Q: The target is a gamma-glutamylcyclotransferase AIG2-like domain-containing protein: MNSPFRLFTYGQLMPGGTGYQTLGLEHRTRHLGPDRVAGRLYHLGDYPGLITGAHGIVQGEVLEFEEPGLIEEIDLYELYDPENPVGSEYRRIEVDLLDSPRRVWTYEYNRTVRDRPIIATGNWRMR

The starting antibody Fv is: VH: EVQLVQSGAEVKKPGSSVKVSCKASGGSFSNLIISWVRQAPGQGLEWMGVIQSRLGTADYAQKFQGRVTITADESTSTAYMELSSLRSEDTAVYYCARPLTPKDPFAFHYWGQGTLVTVSS VL: NFMLTQPHSVSESPGKTVTISCTRSSGSIQSNAVQWYQQRPGSAPTTVIYRNDQRPSGVPDRFSGSIDSSSNSASLTISGLKTEDEADYYCQSRDESLNAAVFGGGTKLTVL

The predicted pose of the binder on its target:
Amino acid sequence: MNSPFRLFTYGQLMPGGTGYQTLGLEHRTRHLGPDRVAGRLYHLGDYPGLITGAHGIVQGEVLEFEEPGLIEEIDLYELYDPENPVGSEYRRIEVDLLDSPRRVWTYEYNRTVRDRPIIATGNWRMR
Amino acid sequence: EVQLVQSGAEVKKPGSSVKVSCKASGGSFSNLIISWVRQAPGQGLEWMGVIQSRLGTADYAQKFQGRVTITADESTSTAYMELSSLRSEDTAVYYCARPLTPKDPFAFHYWGQGTLVTVSS
Amino acid sequence: NFMLTQPHSVSESPGKTVTISCTRSSGSIQSNAVQWYQQRPGSAPTTVIYRNDQRPSGVPDRFSGSIDSSSNSASLTISGLKTEDEADYYCQSRDESLNAAVFGGGTKLTVL
Repeated sequence: MNSPFRLFTYGQLMPGGTGYQTLGLEHRTRHLGPDRVAGRLYHLGDYPGLITGAHGIVQGEVLEFEEPGLIEEIDLYELYDPENPVGSEYRRIEVDLLDSPRRVWTYEYNRTVRDRPIIATGNWRMR
Repeated sequence: EVQLVQSGAEVKKPGSSVKVSCKASGGSFSNLIISWVRQAPGQGLEWMGVIQSRLGTADYAQKFQGRVTITADESTSTAYMELSSLRSEDTAVYYCARPLTPKDPFAFHYWGQGTLVTVSS
Repeated sequence: NFMLTQPHSVSESPGKTVTISCTRSSGSIQSNAVQWYQQRPGSAPTTVIYRNDQRPSGVPDRFSGSIDSSSNSASLTISGLKTEDEADYYCQSRDESLNAAVFGGGTKLTVL
């Protein structure tokens, strides 16, 4: 019996986002509700990047799923190659949620943000 | 290594239609996303539309709405662009283009070699 | 919807640096990623910058991209100009409301 995956989403994978639609997540996941993580959110153009452990708060939505293979589909969508994490644009990491006593997965941006605008609200929907 | 190979050049009469193919090879294409971009002689790049096979729909530039149809066959990894009611102004090189990731469907990374379509009497 | 405006032509000498601008007419340049394509005469376009400032594998680091929110523009900068850089350059961004790509008019770079 496999434990469910729980994923903190903060960009295109949030309910109503383009990634959520493209991956059909409405019918493949359970929405556990809003939550927050410690970090900063950066504007990368058509999607955001999260840097955890920075001074800041990022708002998002937690999704839960058990479907075999879905995490690999999401990894591919998020440009994370578990065989080459250093070369990947995002890395899948564990993070502590701020509003619930859970440790969940999220995708942390793995390239420089030196010249990228900070999303001051910490909320992709309010960018 | 992803490659986009297009069908050969075509010569067409005004009022007819043309259908250009774009075959993707060298990768996995579970979600085939292909845009079509044309370039008239001496002119710039003009986006025509996109197919996203997982969504089952295409989006078209307003200028071409009603004359262009973009389709995909996932089993052969091939996209098609059909332009109807051809005029001399449709003489151009037609390119297909594909993103690196569905995350950014309009960041074109791979380009086909181009297909010259000549419309003349 | 919006337009992207580029200078029609620019020129510069080998070894020098050139900057090609791309100004967005409405909405913020920051809202959608900017791509840059190089097209040599008789060839298909190739991508030299994506997502504002990222280089595809094989593109030399003398090509760089940037965004300036105060002028609502993107820039392609080519340093150490070589004669092989002589080409047309197009910026491009996404129009989310139309789910469409918008190209700039193109800039002819001449290396004298």

All structures and binding outcomes here come from computation, and none from measurement.

The first mutant, with each chain numbered sequentially, carries VL p.Gln30Ser and p.Asn32His. VL Gln30 makes a backbone hydrogen bond with target His43 and rests on target Pro117, while VL Asn32 hydrogen-bonds to target Asp46. Is it predicted to bind more tightly than the starting design?

A: No, less tightly. No reliable binding pose emerges, so the new contacts are unknown and neither mutation can be singled out.

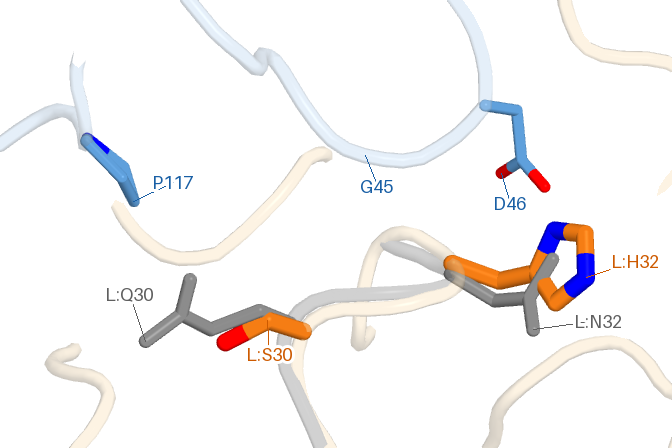
VL p.Gln30Ser and p.Asn32His are overlaid on the earlier pose, with old side chains gray, new ones orange and target Gly45, Asp46 and Pro117 blue. Here and below, any dashes link polar atoms that lie close in one sampled model; a bond that most other predictions lack is treated as absent in the text.

Q: VH Arg54 forms a salt bridge with target Glu73 and lies near target Arg28. Is VH p.Arg54Gly likely to harm binding?

A: No, it is likely beneficial, and this becomes the best design so far. The glycine only grazes target Thr22. Removing the repulsion between the two arginines may outweigh losing the salt bridge.

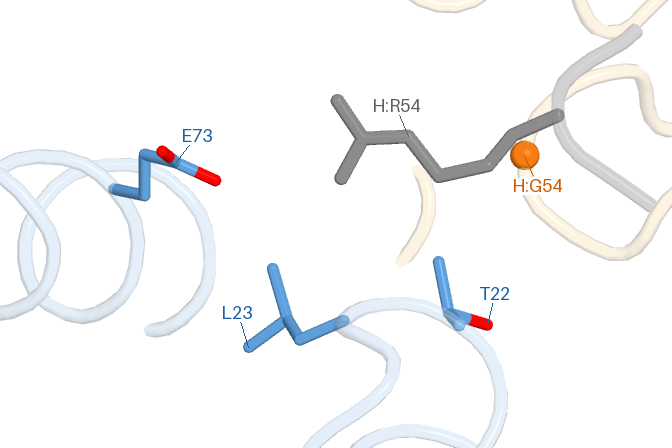
VH p.Arg54Gly is shown with target Thr22, Leu23 and Glu73.

Q: Next come VH p.Gly54Ile, VL p.Ala33Arg and VL p.Arg51Phe. VH Gly54 grazes target Thr22, and VL Ala33 has a backbone hydrogen bond with target Asp46. VL Arg51 lies against and hydrogen-bonds to target Tyr47, pairs with target Glu89 and sits near target Arg111. Do these mutations reduce predicted affinity?

A: Yes, they reduce it. The pose shifts, with the isoleucine against target Gln21 and Thr22 and the phenylalanine against target Leu79 and Glu89. VL Arg33 takes over the bonds to target Tyr47 and Glu89 but approaches target Arg116. That repulsion may contribute, though the three effects cannot be separated.

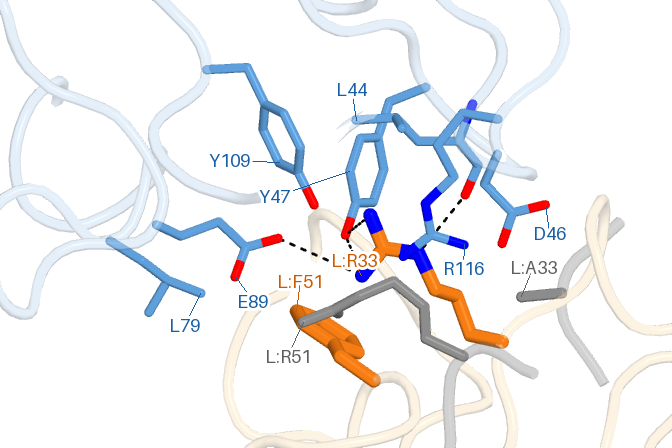
VL p.Arg51Phe and p.Ala33Arg are shown with target Leu44, Asp46, Tyr47, Leu79, Glu89 and Arg116.

Q: VH Gln52 has no lasting target contact, and VH Asp104 sits near the like-charged target Asp46. With VH p.Gln52Asp and p.Asp104Ser, is binding expected to be tighter than in the best design so far?

A: Yes, tighter, and both are kept. VH Ser104 hydrogen-bonds to target Asp46, while VH Asp52 still makes no consistent contact. Trading repulsion for a hydrogen bond is a plausible reason, although neither mutation is tested alone.

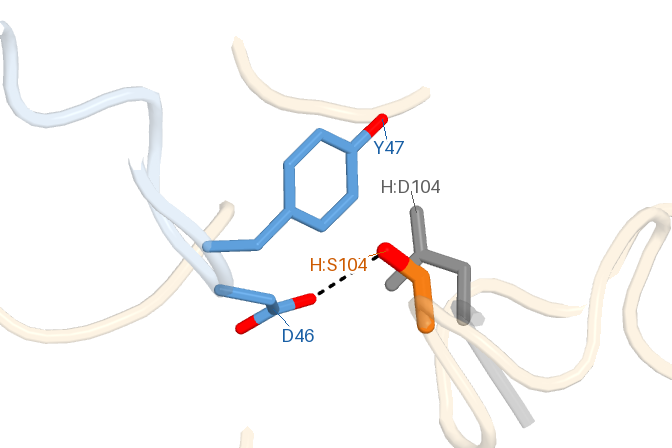
VH p.Asp104Ser is shown with target Asp46 and Tyr47.

Q: VL Gln30, in CDR-L1, now just rests on target Pro117. Is VL p.Gln30Arg likely to be harmful?

A: Yes, likely harmful. The arginine keeps that contact and adds a backbone hydrogen bond with target His43, but VL Gln54 loses its hydrogen bond to target Arg111. That loss may outweigh the gain.

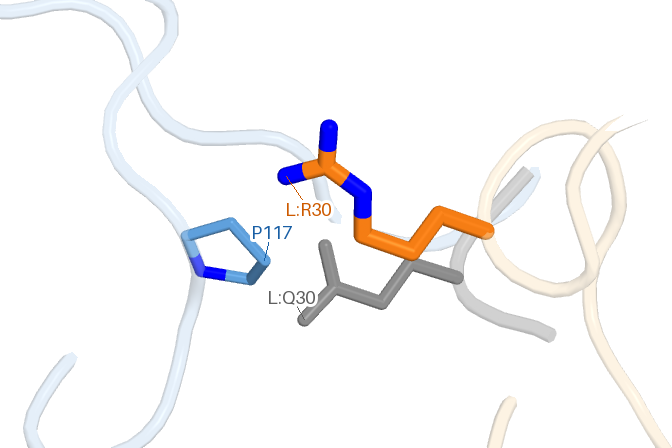
VL p.Gln30Arg is shown with target Pro117.

Q: VL Ala33 sits against target Gly45 and keeps its backbone hydrogen bond with target Asp46. Does VL p.Ala33Asp reduce computed affinity?

A: Yes, it does. The new carboxylate presses against target Asp46, which loses its hydrogen bond to VH Ser104 while regaining one to VL Asn32. Crowding two negative charges together probably accounts for the cost.

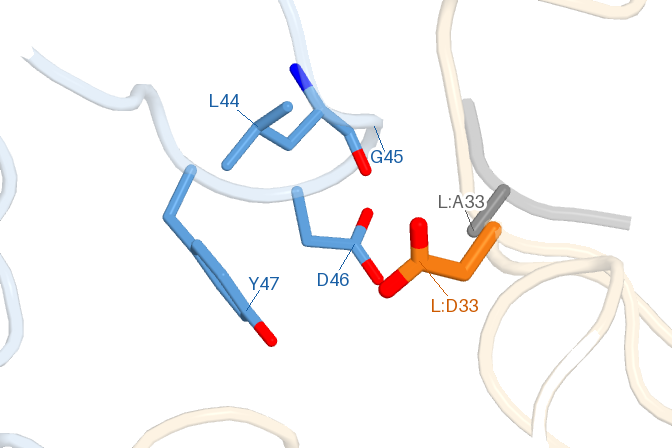
VL p.Ala33Asp is shown with target Leu44, Gly45, Asp46 and Tyr47.

Q: VH Ser28, in CDR-H1, only brushes target Leu76. Is the VH p.Ser28Thr mutant predicted to bind more tightly than the best design so far?

A: No, about as tightly, so serine stays. Threonine makes the same glancing contact, and its extra methyl group seems to add little.

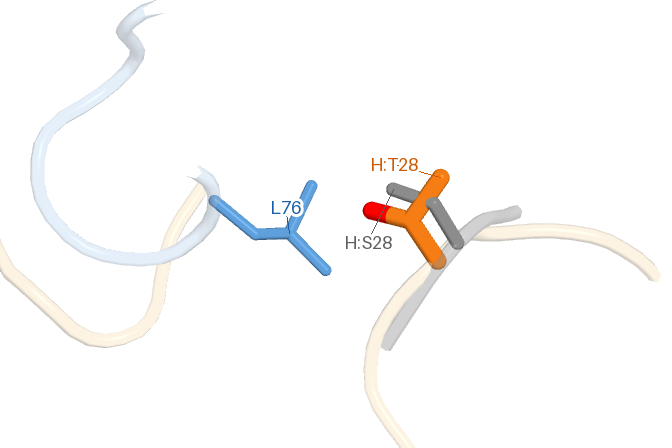
VH p.Ser28Thr is shown with target Leu76.

Q: VL Asp53, in CDR-L2, forms a salt bridge with target Arg116. Is VL p.Asp53Asn likely to hurt binding?

A: Yes, it likely does. Asparagine hardly reaches that arginine. Since it is similar in size to aspartate but neutral, the lost charge pairing is the probable cause.

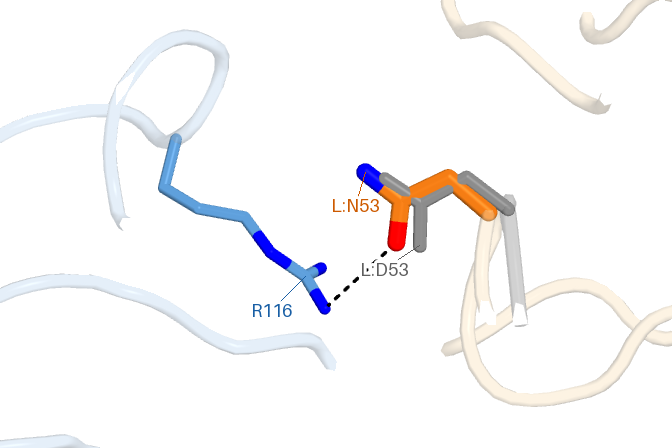
VL p.Asp53Asn is shown with target Arg116.

Q: Take VL p.Gln30Arg and p.Asp53Asn together, replacing the partners of target Pro117 and Arg116. Does the pair reduce predicted affinity?

A: Yes, sharply, relative to the best design so far. The pose is too uncertain to read contacts from. Both mutations make VL more positive near target Arg116, so their penalties may compound.

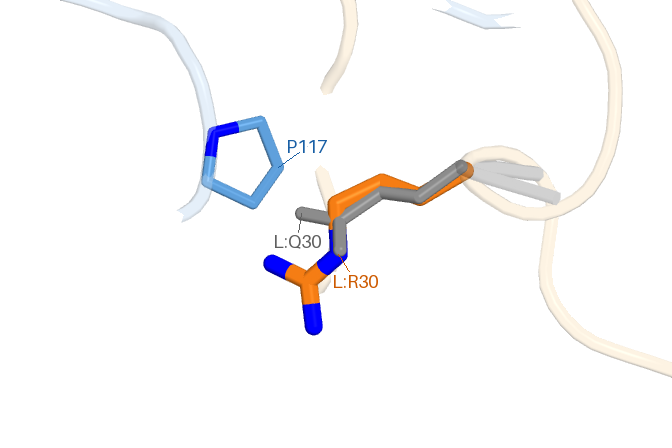
VL p.Gln30Arg is overlaid on the earlier pose beside target Pro117.

Q: Now consider VL p.Ser31Tyr, p.Asn32Arg and p.Ala33Asp. VL Ser31 skims target His43 and Gly45, and VL Asn32 skims target Gly45 and Asp46. VL Ala33 contacts those last two through packing and a backbone hydrogen bond. Is this mutant modelled to bind more tightly than the best design so far?

A: Yes, more tightly, and all three carry forward. VL Tyr31 lies against target His43 and Pro117, while VL Arg32 makes only light contact. VL Asp33 is still near target Asp46, but takes over the salt bridge to target Arg116 from VL Asp53. VL Arg94 now pairs with target Asp46, which loses its bond to VH Ser104.

Aspartate at VL 33 is unfavorable alone, so its neighbors evidently matter. The aromatic packing and rearranged charge pairs may together explain the gain.

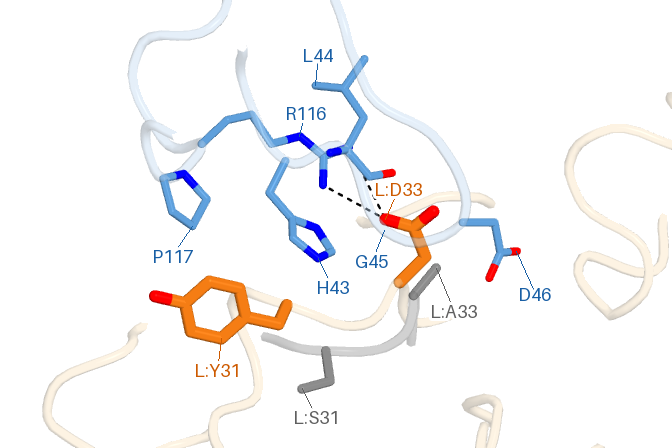
VL p.Ala33Asp and p.Ser31Tyr are shown with target His43, Leu44, Gly45, Asp46, Arg116 and Pro117.

Q: VL Asp33 pairs with target Arg116, and VL Arg51 bonds to target Tyr47, Glu89 and now the Leu44 backbone. Are VL p.Asp33Tyr and p.Arg51Phe likely to be harmful together?

A: Yes, likely very harmful. The tyrosine lies against target Leu44 and Tyr47, hydrogen-bonding to the latter, and the phenylalanine meets target Leu79 and Glu89. Two salt bridges disappear, and aromatic packing apparently cannot replace them on this charged surface.

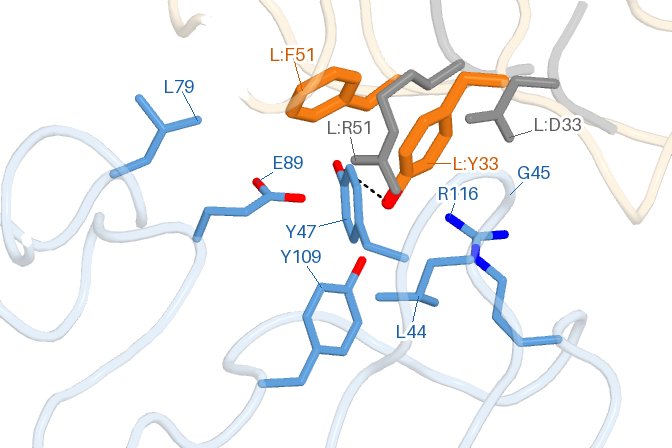
VL p.Arg51Phe and p.Asp33Tyr are shown with target Leu44, Tyr47, Leu79, Glu89 and Arg116.

Q: VL Glu96, in CDR-L3, has a salt bridge to target Arg127. Does VL p.Glu96Trp lower the expected affinity?

A: Yes, it lowers it. Tryptophan settles against target Asp46 instead. A bulky ring beside a carboxylate is probably a poor exchange for a charge pair.

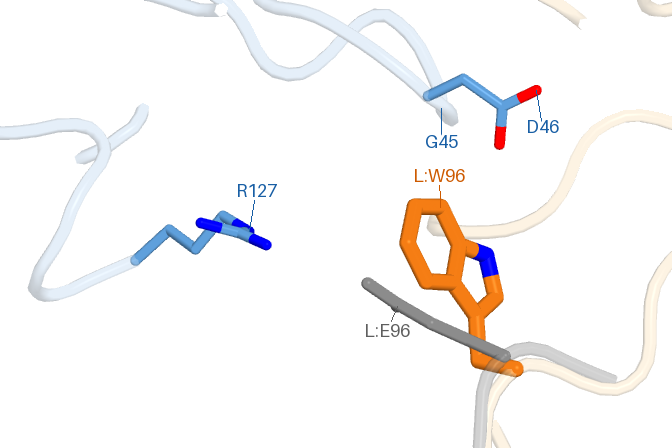
VL p.Glu96Trp is shown with target Gly45, Asp46 and Arg127.

Q: VH Thr101 rests on target Leu79, and VL Asp33 pairs with target Arg116 near target Asp46. Are VH p.Thr101Ile and VL p.Asp33Leu predicted to give tighter binding than the best design so far?

A: No, weaker. The isoleucine keeps the same contact, and the leucine lies on target Gly45 and Asp46. The salt bridge goes, and VL Arg51 loses its bond to target Leu44 and its packing against target Tyr47. These losses may be responsible, but the VH mutation could contribute too.

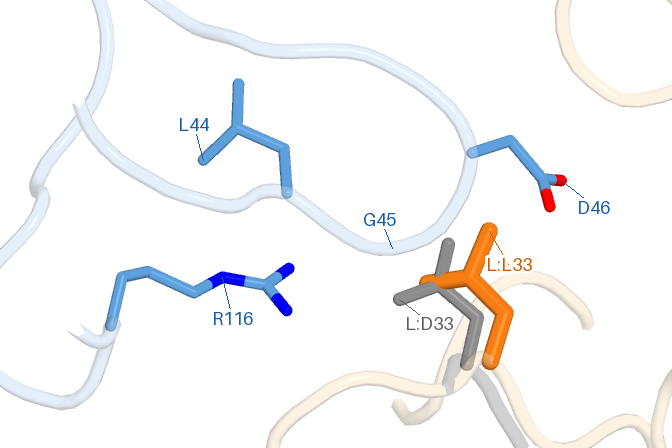
VL p.Asp33Leu is shown with target Leu44, Gly45, Asp46 and Arg116.

Q: VH Phe29 sits against target Leu76, VH Leu55 sits against target Gln21, and VL Asp33 pairs with target Arg116. Is combining VH p.Phe29Thr, VH p.Leu55Phe and VL p.Asp33Asn likely to harm binding?

A: Yes, it is likely harmful. VH Thr29 has no stable contact, while VH Phe55 covers target Gln21 and Thr22. VL Asn33 hydrogen-bonds to target Arg116 and the target Leu44 backbone, and VL Glu96 loses target Arg127. Less packing on target Leu76 and the broken salt bridges could each play a part.

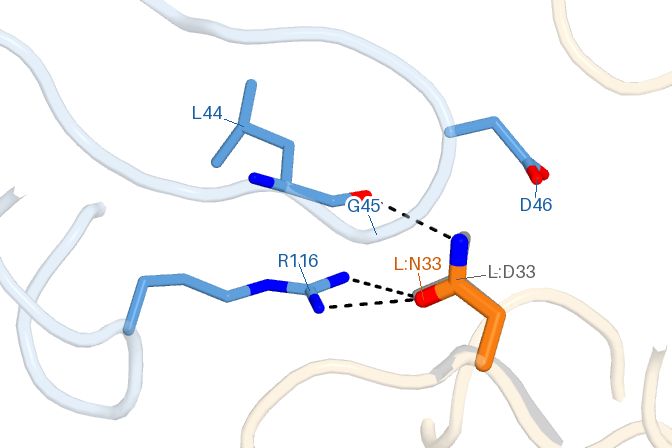
VL p.Asp33Asn is shown with target Leu44, Gly45, Asp46 and Arg116.

Q: Which design comes out best overall?

A: The one with VH p.Gln52Asp, p.Arg54Gly and p.Asp104Ser, plus VL p.Ser31Tyr, p.Asn32Arg and p.Ala33Asp. It is predicted to bind far better than the start, with a confidently modelled interface.

Its sequence is: VH: EVQLVQSGAEVKKPGSSVKVSCKASGGSFSNLIISWVRQAPGQGLEWMGVIDSGLGTADYAQKFQGRVTITADESTSTAYMELSSLRSEDTAVYYCARPLTPKSPFAFHYWGQGTLVTVSS VL: NFMLTQPHSVSESPGKTVTISCTRSSGSIQYRDVQWYQQRPGSAPTTVIYRNDQRPSGVPDRFSGSIDSSSNSASLTISGLKTEDEADYYCQSRDESLNAAVFGGGTKLTVL

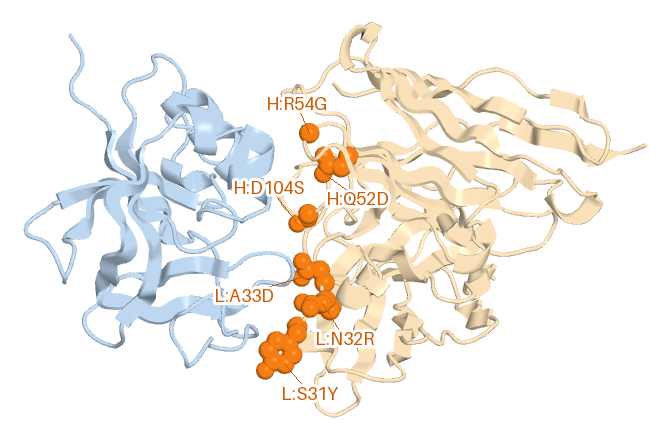
The whole final complex shows the target in pale blue, the binder in pale orange and side chains that differ from the start as orange spheres.

Q: What does this target want from a binder?

A: The predictions favor matched charges: VL Arg51 at target Glu89 and Tyr47, VL Glu96 at target Arg127, and an acid facing target Arg116, from VL 53 or, with suitable neighbors, VL 33. VH Lys103 and VL Arg94 pair with target Glu78 and Asp46 respectively, though no mutant tests them.

Around these, the favored design places VL Gln30 and Tyr31 on target Pro117, and VH Phe29, Pro102 and Thr101 on target Leu76, Tyr77 and Leu79. It has small, neutral residues at VH 54 and 104.

The predictions disfavor swapping salt bridges for aromatic or other neutral side chains, adding positive charge near target Arg116, and putting an acid beside target Asp46 without a positive partner.